The target was coenzyme PQQ synthesis protein D (PqqD) from Actinomycetes: MSFTLARHVTRSATEGGMVLLDERSGRYWQLNATGATVLEALLDTGDEALAAAALRERCPSAGDRAERDVGRLVAMLRDAGLVVS

The starting design was a 94-residue minibinder: DSAYLFEFVRDPDDPNVYHGRPPPGEPDAFSAELIIRPDPDSDRYTLTVKVFADGTVTESTRRLSADEIDALRDPKAFAALLGAFEEADLALLR

Predicted complex (target, then binder):
Amino acid sequence: MSFTLARHVTRSATEGGMVLLDERSGRYWQLNATGATVLEALLDTGDEALAAAALRERCPSAGDRAERDVGRLVAMLRDAGLVVS
Amino acid sequence: DSAYLFEFVRDPDDPNVYHGRPPPGEPDAFSAELIIRPDPDSDRYTLTVKVFADGTVTESTRRLSADEIDALRDPKAFAALLGAFEEADLALLR
Repeated sequence: MSFTLARHVTRSATEGGMVLLDERSGRYWQLNATGATVLEALLDTGDEALAAAALRERCPSAGDRAERDVGRLVAMLRDAGLVVS
Repeated sequence: DSAYLFEFVRDPDDPNVYHGRPPPGEPDAFSAELIIRPDPDSDRYTLTVKVFADGTVTESTRRLSADEIDALRDPKAFAALLGAFEEADLALLR
């Protein structure tokens, strides 16, 4: 299964991150630059381990927390109805 | 430095105000208000950003360009505008 944005969600890249628009609810969701990096890796690969590697590359201080932080972001995105996986 | 997700919701009573907060279930480390109003001394609009963190309010105000004012009418253009404003202002909290 691939990792994709929900069909009612539009993304807009920004200099410092990404904004997701939920077109059904009219709500806006901002990811910071680190969150945008993780989401882009997930959309490109569908692989949380590769997304964690991308997180470590951007933020070496993440270290051993990277897999947990990716999993937490994925859970938040799913709970908000922004992604399908 | 951590990845985060932040929600902005339009105020139900004031169309010029948006409220920013972490998603439900995350700690409420900070919240924000965006206020878009006509400038009483000019033909322009202003954007005021208030950030509420640790009992403190940080506030900044700037004028909107014509492109930014036009973006207020298009939800997709507004999403891009919101990201450009909020990243700069929210970076002061990190």

The binder's first strand paired with the target's strand around Y28 and Q30, placing binder L5 against a hydrophobic patch. Its N-terminus lay by target N32 and T34, and its second helix covered target V19, L21 and Y28. All structures and changes in binding described here were predicted, not measured.

## Round 1: D1→L, E7→W, F8→Q

Binder D1 hydrogen-bonded to target T34 and S61, E7 formed a salt bridge with target R27, and F8 paired backbones with target Y28. Following these mutations, the binder was predicted to bind less tightly than the starting baseline. No reliable pose emerged. Losing the salt bridge may have hurt, but no mutation could be singled out.

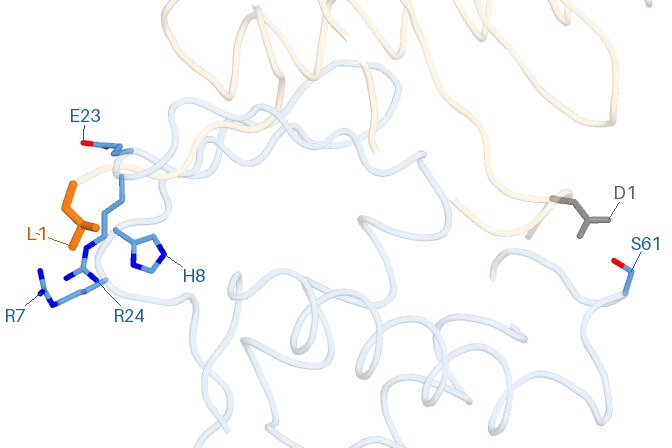
D1→L overlaid on the earlier pose near target R24 and S61, with the old side chain gray, the new one orange and target residues blue. In every panel, a dashed line is a polar contact in that particular model; the text counts only contacts that most of the models share.

## Round 2: D1→S, F8→Y

Binder D1 again started with bonds to target T34 and S61, and F8 with its backbone bond to target Y28. The pair was predicted to favor binding and became the baseline. Y8 kept that bond, packed on target Y28 and hydrogen-bonded to Q30, plausibly through its added hydroxyl. S1 only grazed target D69, while binder S2 gained bonds to target T34 and D69. Either mutation could have helped.

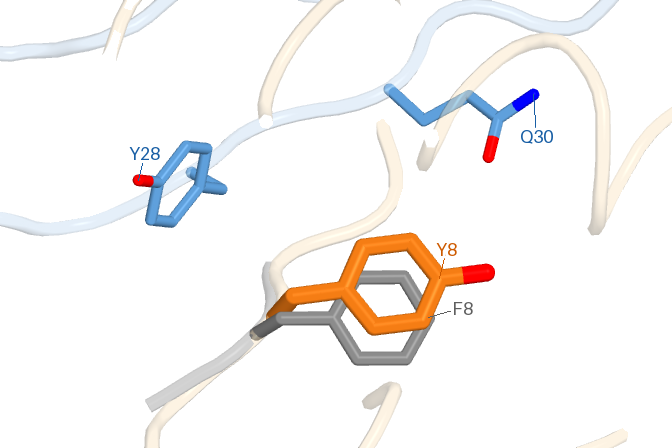
F8→Y beside target Y28 and Q30.

## Round 3: A3→P, F6→L, L47→V

Binder A3 rested on target T34, F6 paired backbones with target Q30, and L47 had no stable contact. The variant's predicted affinity rose, and all three were kept. P3 reached target L55, D69 and L73 as well as T34, although binder S2 lost its recent bonds. L6 kept the pairing and V47 stayed clear. Proline's ring filling a partly hydrophobic recess was a likely, but unisolated, cause.

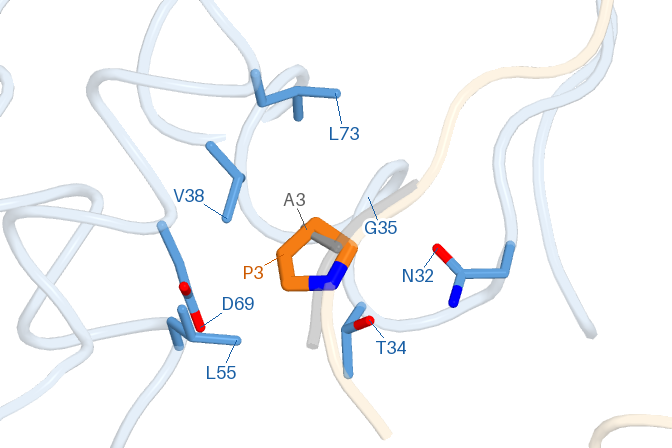
A3→P among target T34, L55, D69 and L73.

## Round 4: Y8→R

Binder Y8 packed on target Y28 and Q30 and hydrogen-bonded to both. Once arginine was in place, computed affinity was lower. R8 held onto target Y28 but lost Q30, the pose shifted, and binder F78 left target Y28. A flexible, charged chain apparently fitted here less well than a flat ring.

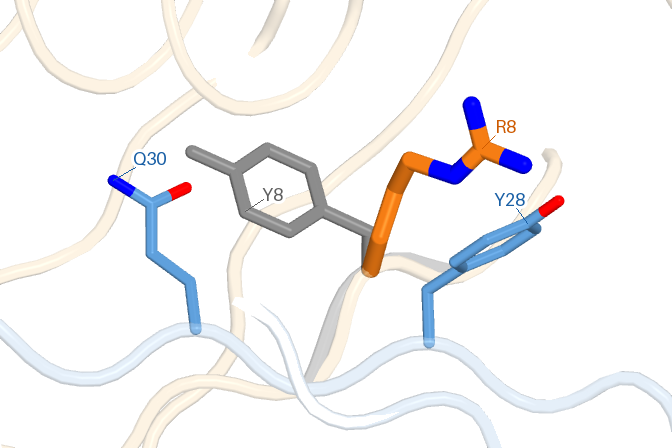
Y8→R beside target Y28 and Q30.

## Round 5: L5→E, L6→T

Binder L5 nestled among target W29, L31, M76, L77 and L82, while L6 paired backbones with target Q30. Following these mutations, the binder was expected to bind far less tightly. The complex could not be modelled with confidence. Burying a charge among hydrophobic residues is costly, making L5→E the likelier cause.

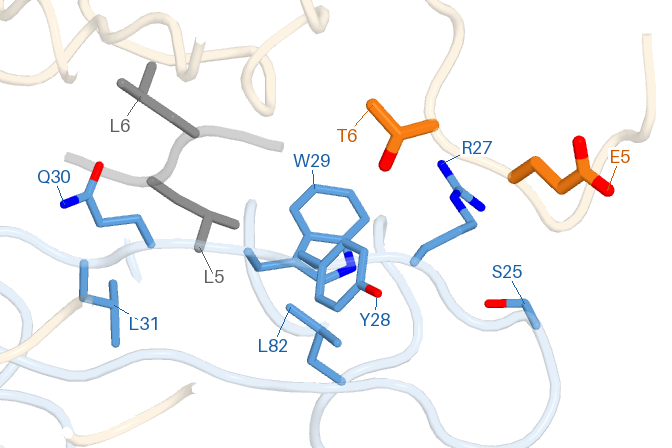
L5→E and L6→T overlaid on the earlier pose near target W29, Q30, L31 and L82.

## Round 6: F78→M

Binder F78 leaned on target Y28. The mutation was computed to be favorable and joined the baseline. M78 touched the same residue, while binder P75 and A79 lost contact with target L21 and V19, respectively. The contacts did not explain the gain, though flexible methionine may have fitted more comfortably.

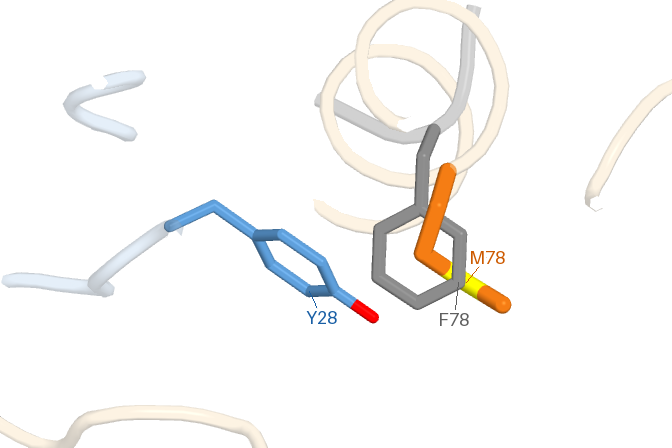
F78→M against target Y28.

## Round 7: I35→T, D74→P, P75→A

Binder I35 and D74 had no lasting target contacts, and P75 sat on target G26. Predicted affinity sank far below the baseline. The pose moved, with P74 and A75 only brushing the target and T35 remaining away. Binder Y8 and L82 stopped packing on target Y28, and binder K76 left target L21. Altering the entrance to the second helix may have unseated it.

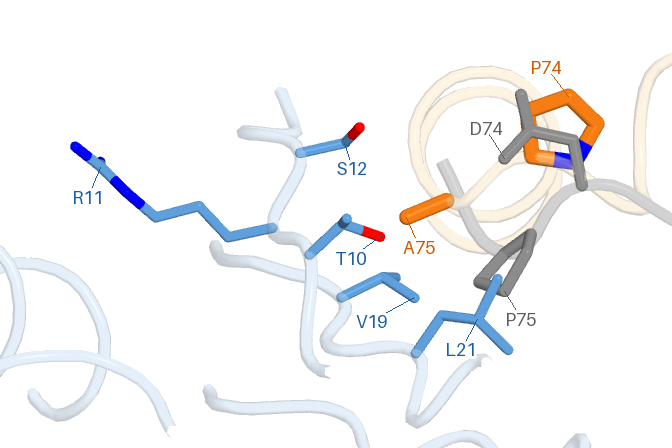
P75→A and D74→P near target V19 and L21, with the old binder overlaid on the new pose.

## Round 8: V17→R, D74→P

Neither binder V17 nor D74 touched the target consistently. With both mutations in the sequence, modelled affinity was much lower. R17 made no stable contact and P74 skimmed target Y28, while binder P75 and K76 lost target G26 and L21. Suspicion fell on the recurring proline.

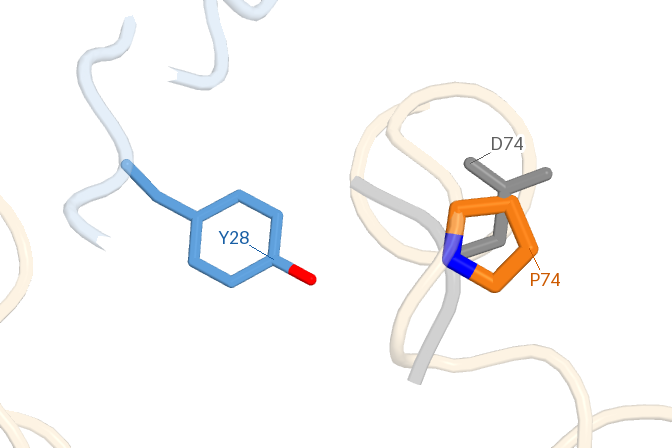
D74→P near target Y28, with the old binder overlaid on the new pose.

## Round 9: D74→P, A91→L

Binder D74 and A91 both lacked stable target contacts. Following these mutations, the binder was predicted to bind far more weakly. P74 packed on target Y28 and L91 stayed clear, but binder P75, K76 and L82 lost their previous partners. Aspartate just before a helix often caps it by accepting backbone hydrogen bonds, a role proline's side chain cannot fill.

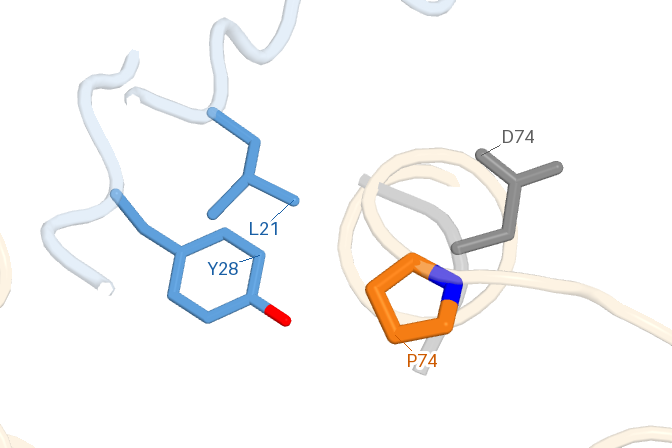
D74→P near target L21 and Y28, with the old binder overlaid on the new pose.

## Round 10: A91→L

Binder A91 lay in the tail, off the interface. Its replacement was predicted to be roughly neutral and was not kept. L91 also stayed clear, although binder G83 gained a backbone bond to target T14. This implicated D74→P in the previous round's drop.

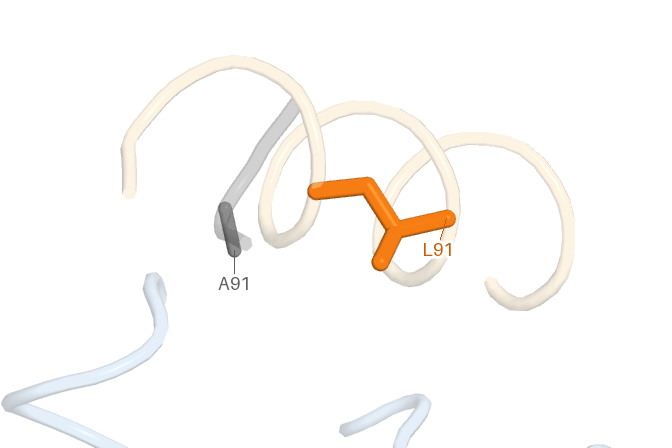
A91→L, with the old binder overlaid on the new pose and no target residue close enough to draw.

## Round 11: Y18→F, E86→T, A91→S

Binder Y18 grazed target Y28, E86 packed on target G17, and A91 had no steady partner. The variant's expected affinity stayed about level, leaving the baseline in place. T86 kept target G17 and added a hydrogen bond to Q30, while F18 and S91 behaved like their predecessors. The extra bond apparently bought little, or was offset.

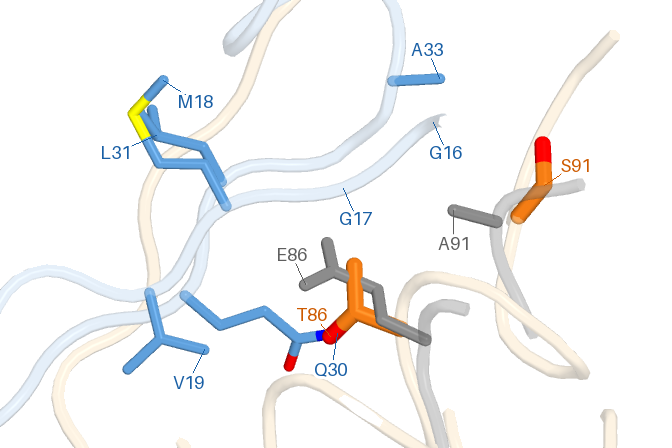
E86→T and A91→S, with target G17, M18 and Q30.

## Round 12: E7→N, G83→Q

Binder E7 paired with target R27 and packed on W29, while G83 lightly touched target T14 and V19. Once both were replaced, predicted affinity was far lower. N7 kept target W29 but lost the salt bridge. Q83 bonded to target T14, yet binder P75 and K76 slipped off target G26 and L21. The lost charge, crowding under the helix, or both could have been responsible.

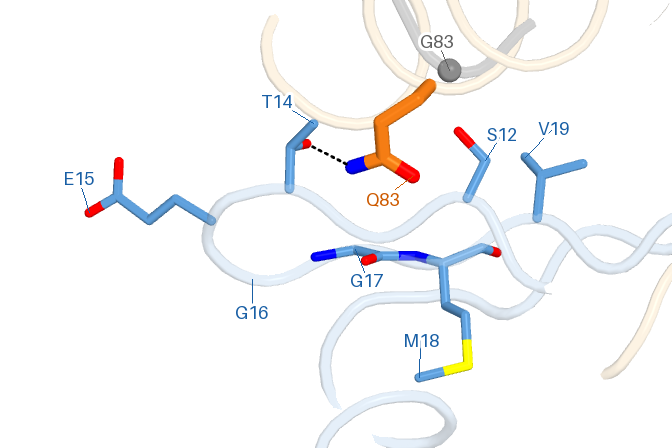
G83→Q near target T14 and V19.

## Round 13: S2→R, P23→A, P75→A

Binder S2 made a backbone bond to target N32, while P23 and P75 packed on target M76 and G26, respectively. Following these mutations, the binder was computed to bind less tightly. R2 added a backbone bond to target T34 but approached the positive R72. A23 lost target M76, and A75 moved to target L21. Repulsion and lost packing were both plausible causes.

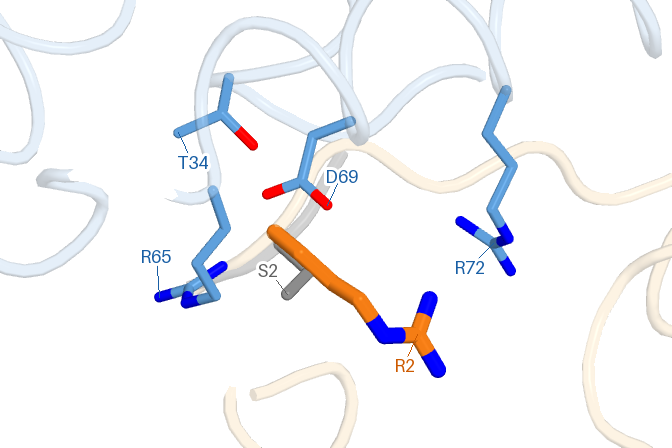
S2→R near target T34, R65, D69 and R72.

## Round 14: E86→Q

Binder E86 rested on target G17. The mutation was predicted to favor binding and was carried forward. Q86 added packing on target Q30 and hydrogen bonds to the backbone of target M18 and L31. An amide can both donate and accept hydrogen bonds, whereas charged glutamate only accepts. Threonine had also removed the charge but was probably too short to reach that backbone.

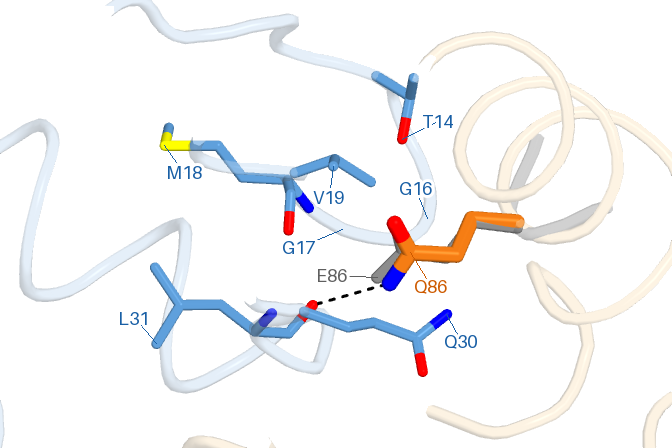
E86→Q among target G17, M18, Q30 and L31.

## Round 15: S2→R, Y18→F, D28→G

Binder S2 now bonded to target R65 as well as N32, Y18 brushed target Y28, and binder D28 had no stable contact. Modelled affinity fell below the baseline. R2 packed on target D69 but lost the R65 bond and again neared R72, while F18 and G28 stayed clear. Charge repulsion was again a suspect.

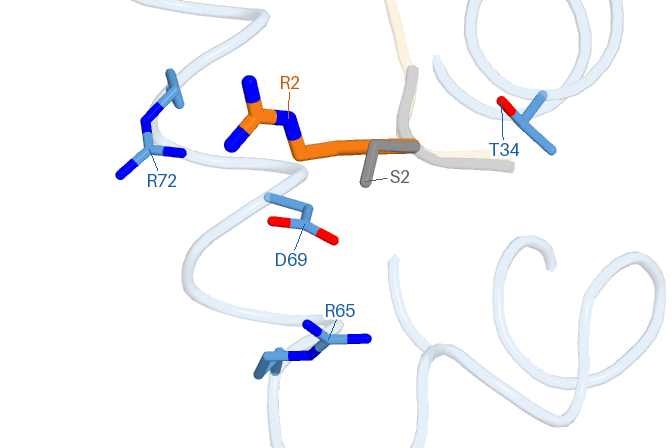
S2→R near target R65, D69 and R72.

## Round 16: S2→R, D74→P

Binder S2 bonded to target N32 and R65, and D74 had no steady target partner. With both mutated, expected affinity was much lower. R2 formed a salt bridge with target D69 but sat close to both R65 and R72. P74 made no stable contact, and binder P75 and K76 again lost their partners, so the proline may have explained much of the drop.

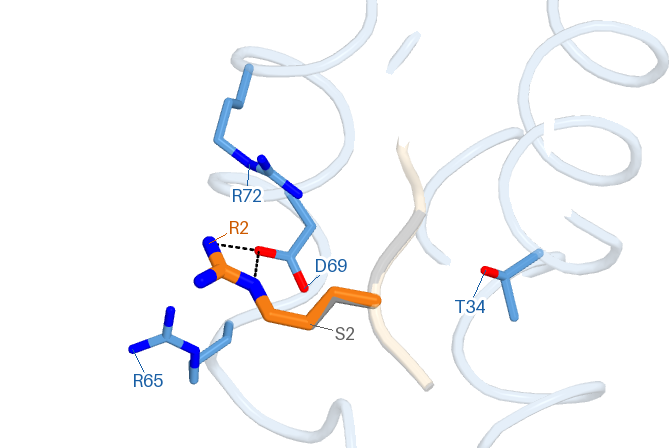
S2→R among target R65, D69 and R72.

## Round 17: Y18→F, L72→N, D74→P

Binder Y18 just reached target Y28, while binder L72 and D74 lacked lasting contacts. Following these mutations, the binder was predicted to bind far less tightly. F18 and N72 stayed off the target, and P74 made a backbone bond to target Y28. Binder Y8, P75 and K76 lost packing on target Y28, G26 and L21, again suggesting a displaced helix.

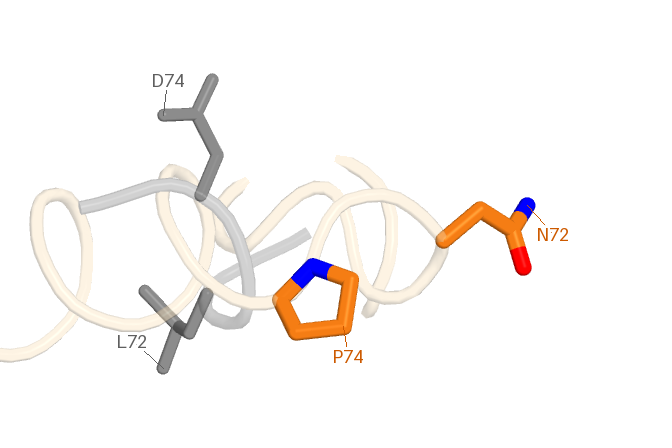
D74→P and L72→N, with the old binder overlaid on the new pose and no target residue close enough to draw.

## What the target wanted

The best design was the baseline from round 14: SSPYLLEYVRDPDDPNVYHGRPPPGEPDAFSAELIIRPDPDSDRYTVTVKVFADGTVTESTRRLSADEIDALRDPKAMAALLGAFQEADLALLR

It carried D1→S, A3→P, F6→L, F8→Y, L47→V, F78→M and E86→Q. It was predicted to bind far better than the start, with a confidently modelled interface.

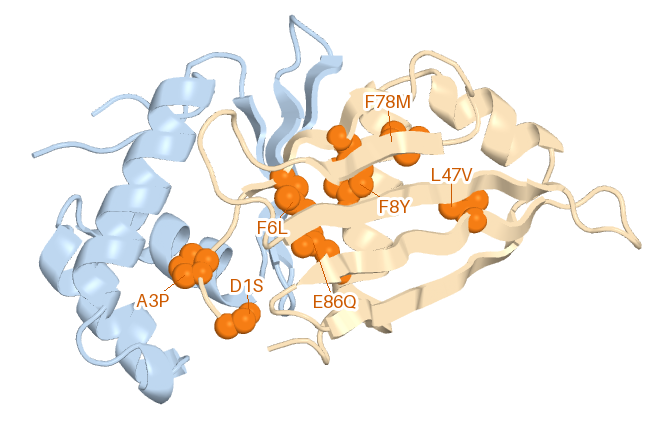
The final complex, with the target pale blue, the binder pale orange and side chains that differ from the start as orange spheres.

The predictions favored a binder strand paired with the target's backbone at Y28, Q30 and N32. Along it, they favored hydrophobic L5 in the patch around target W29, acidic E7 opposite target R27, and aromatic Y8 against target Y28 and Q30. Small polar residues at binder positions 1 and 2, followed by proline, suited the N-terminus. On the second helix, the clearest preferences were methionine at 78 against target Y28 and glutamine at 86 reaching the target's backbone.

The predictions argued against arginine at binder position 8 and strongly against proline at 74, even though D74 itself had no steady target contact. Arginine at 2, a charge at 5, loss of the acid at 7, alanine at 75 and bulk at 83 also looked risky, but each was tried only alongside other mutations.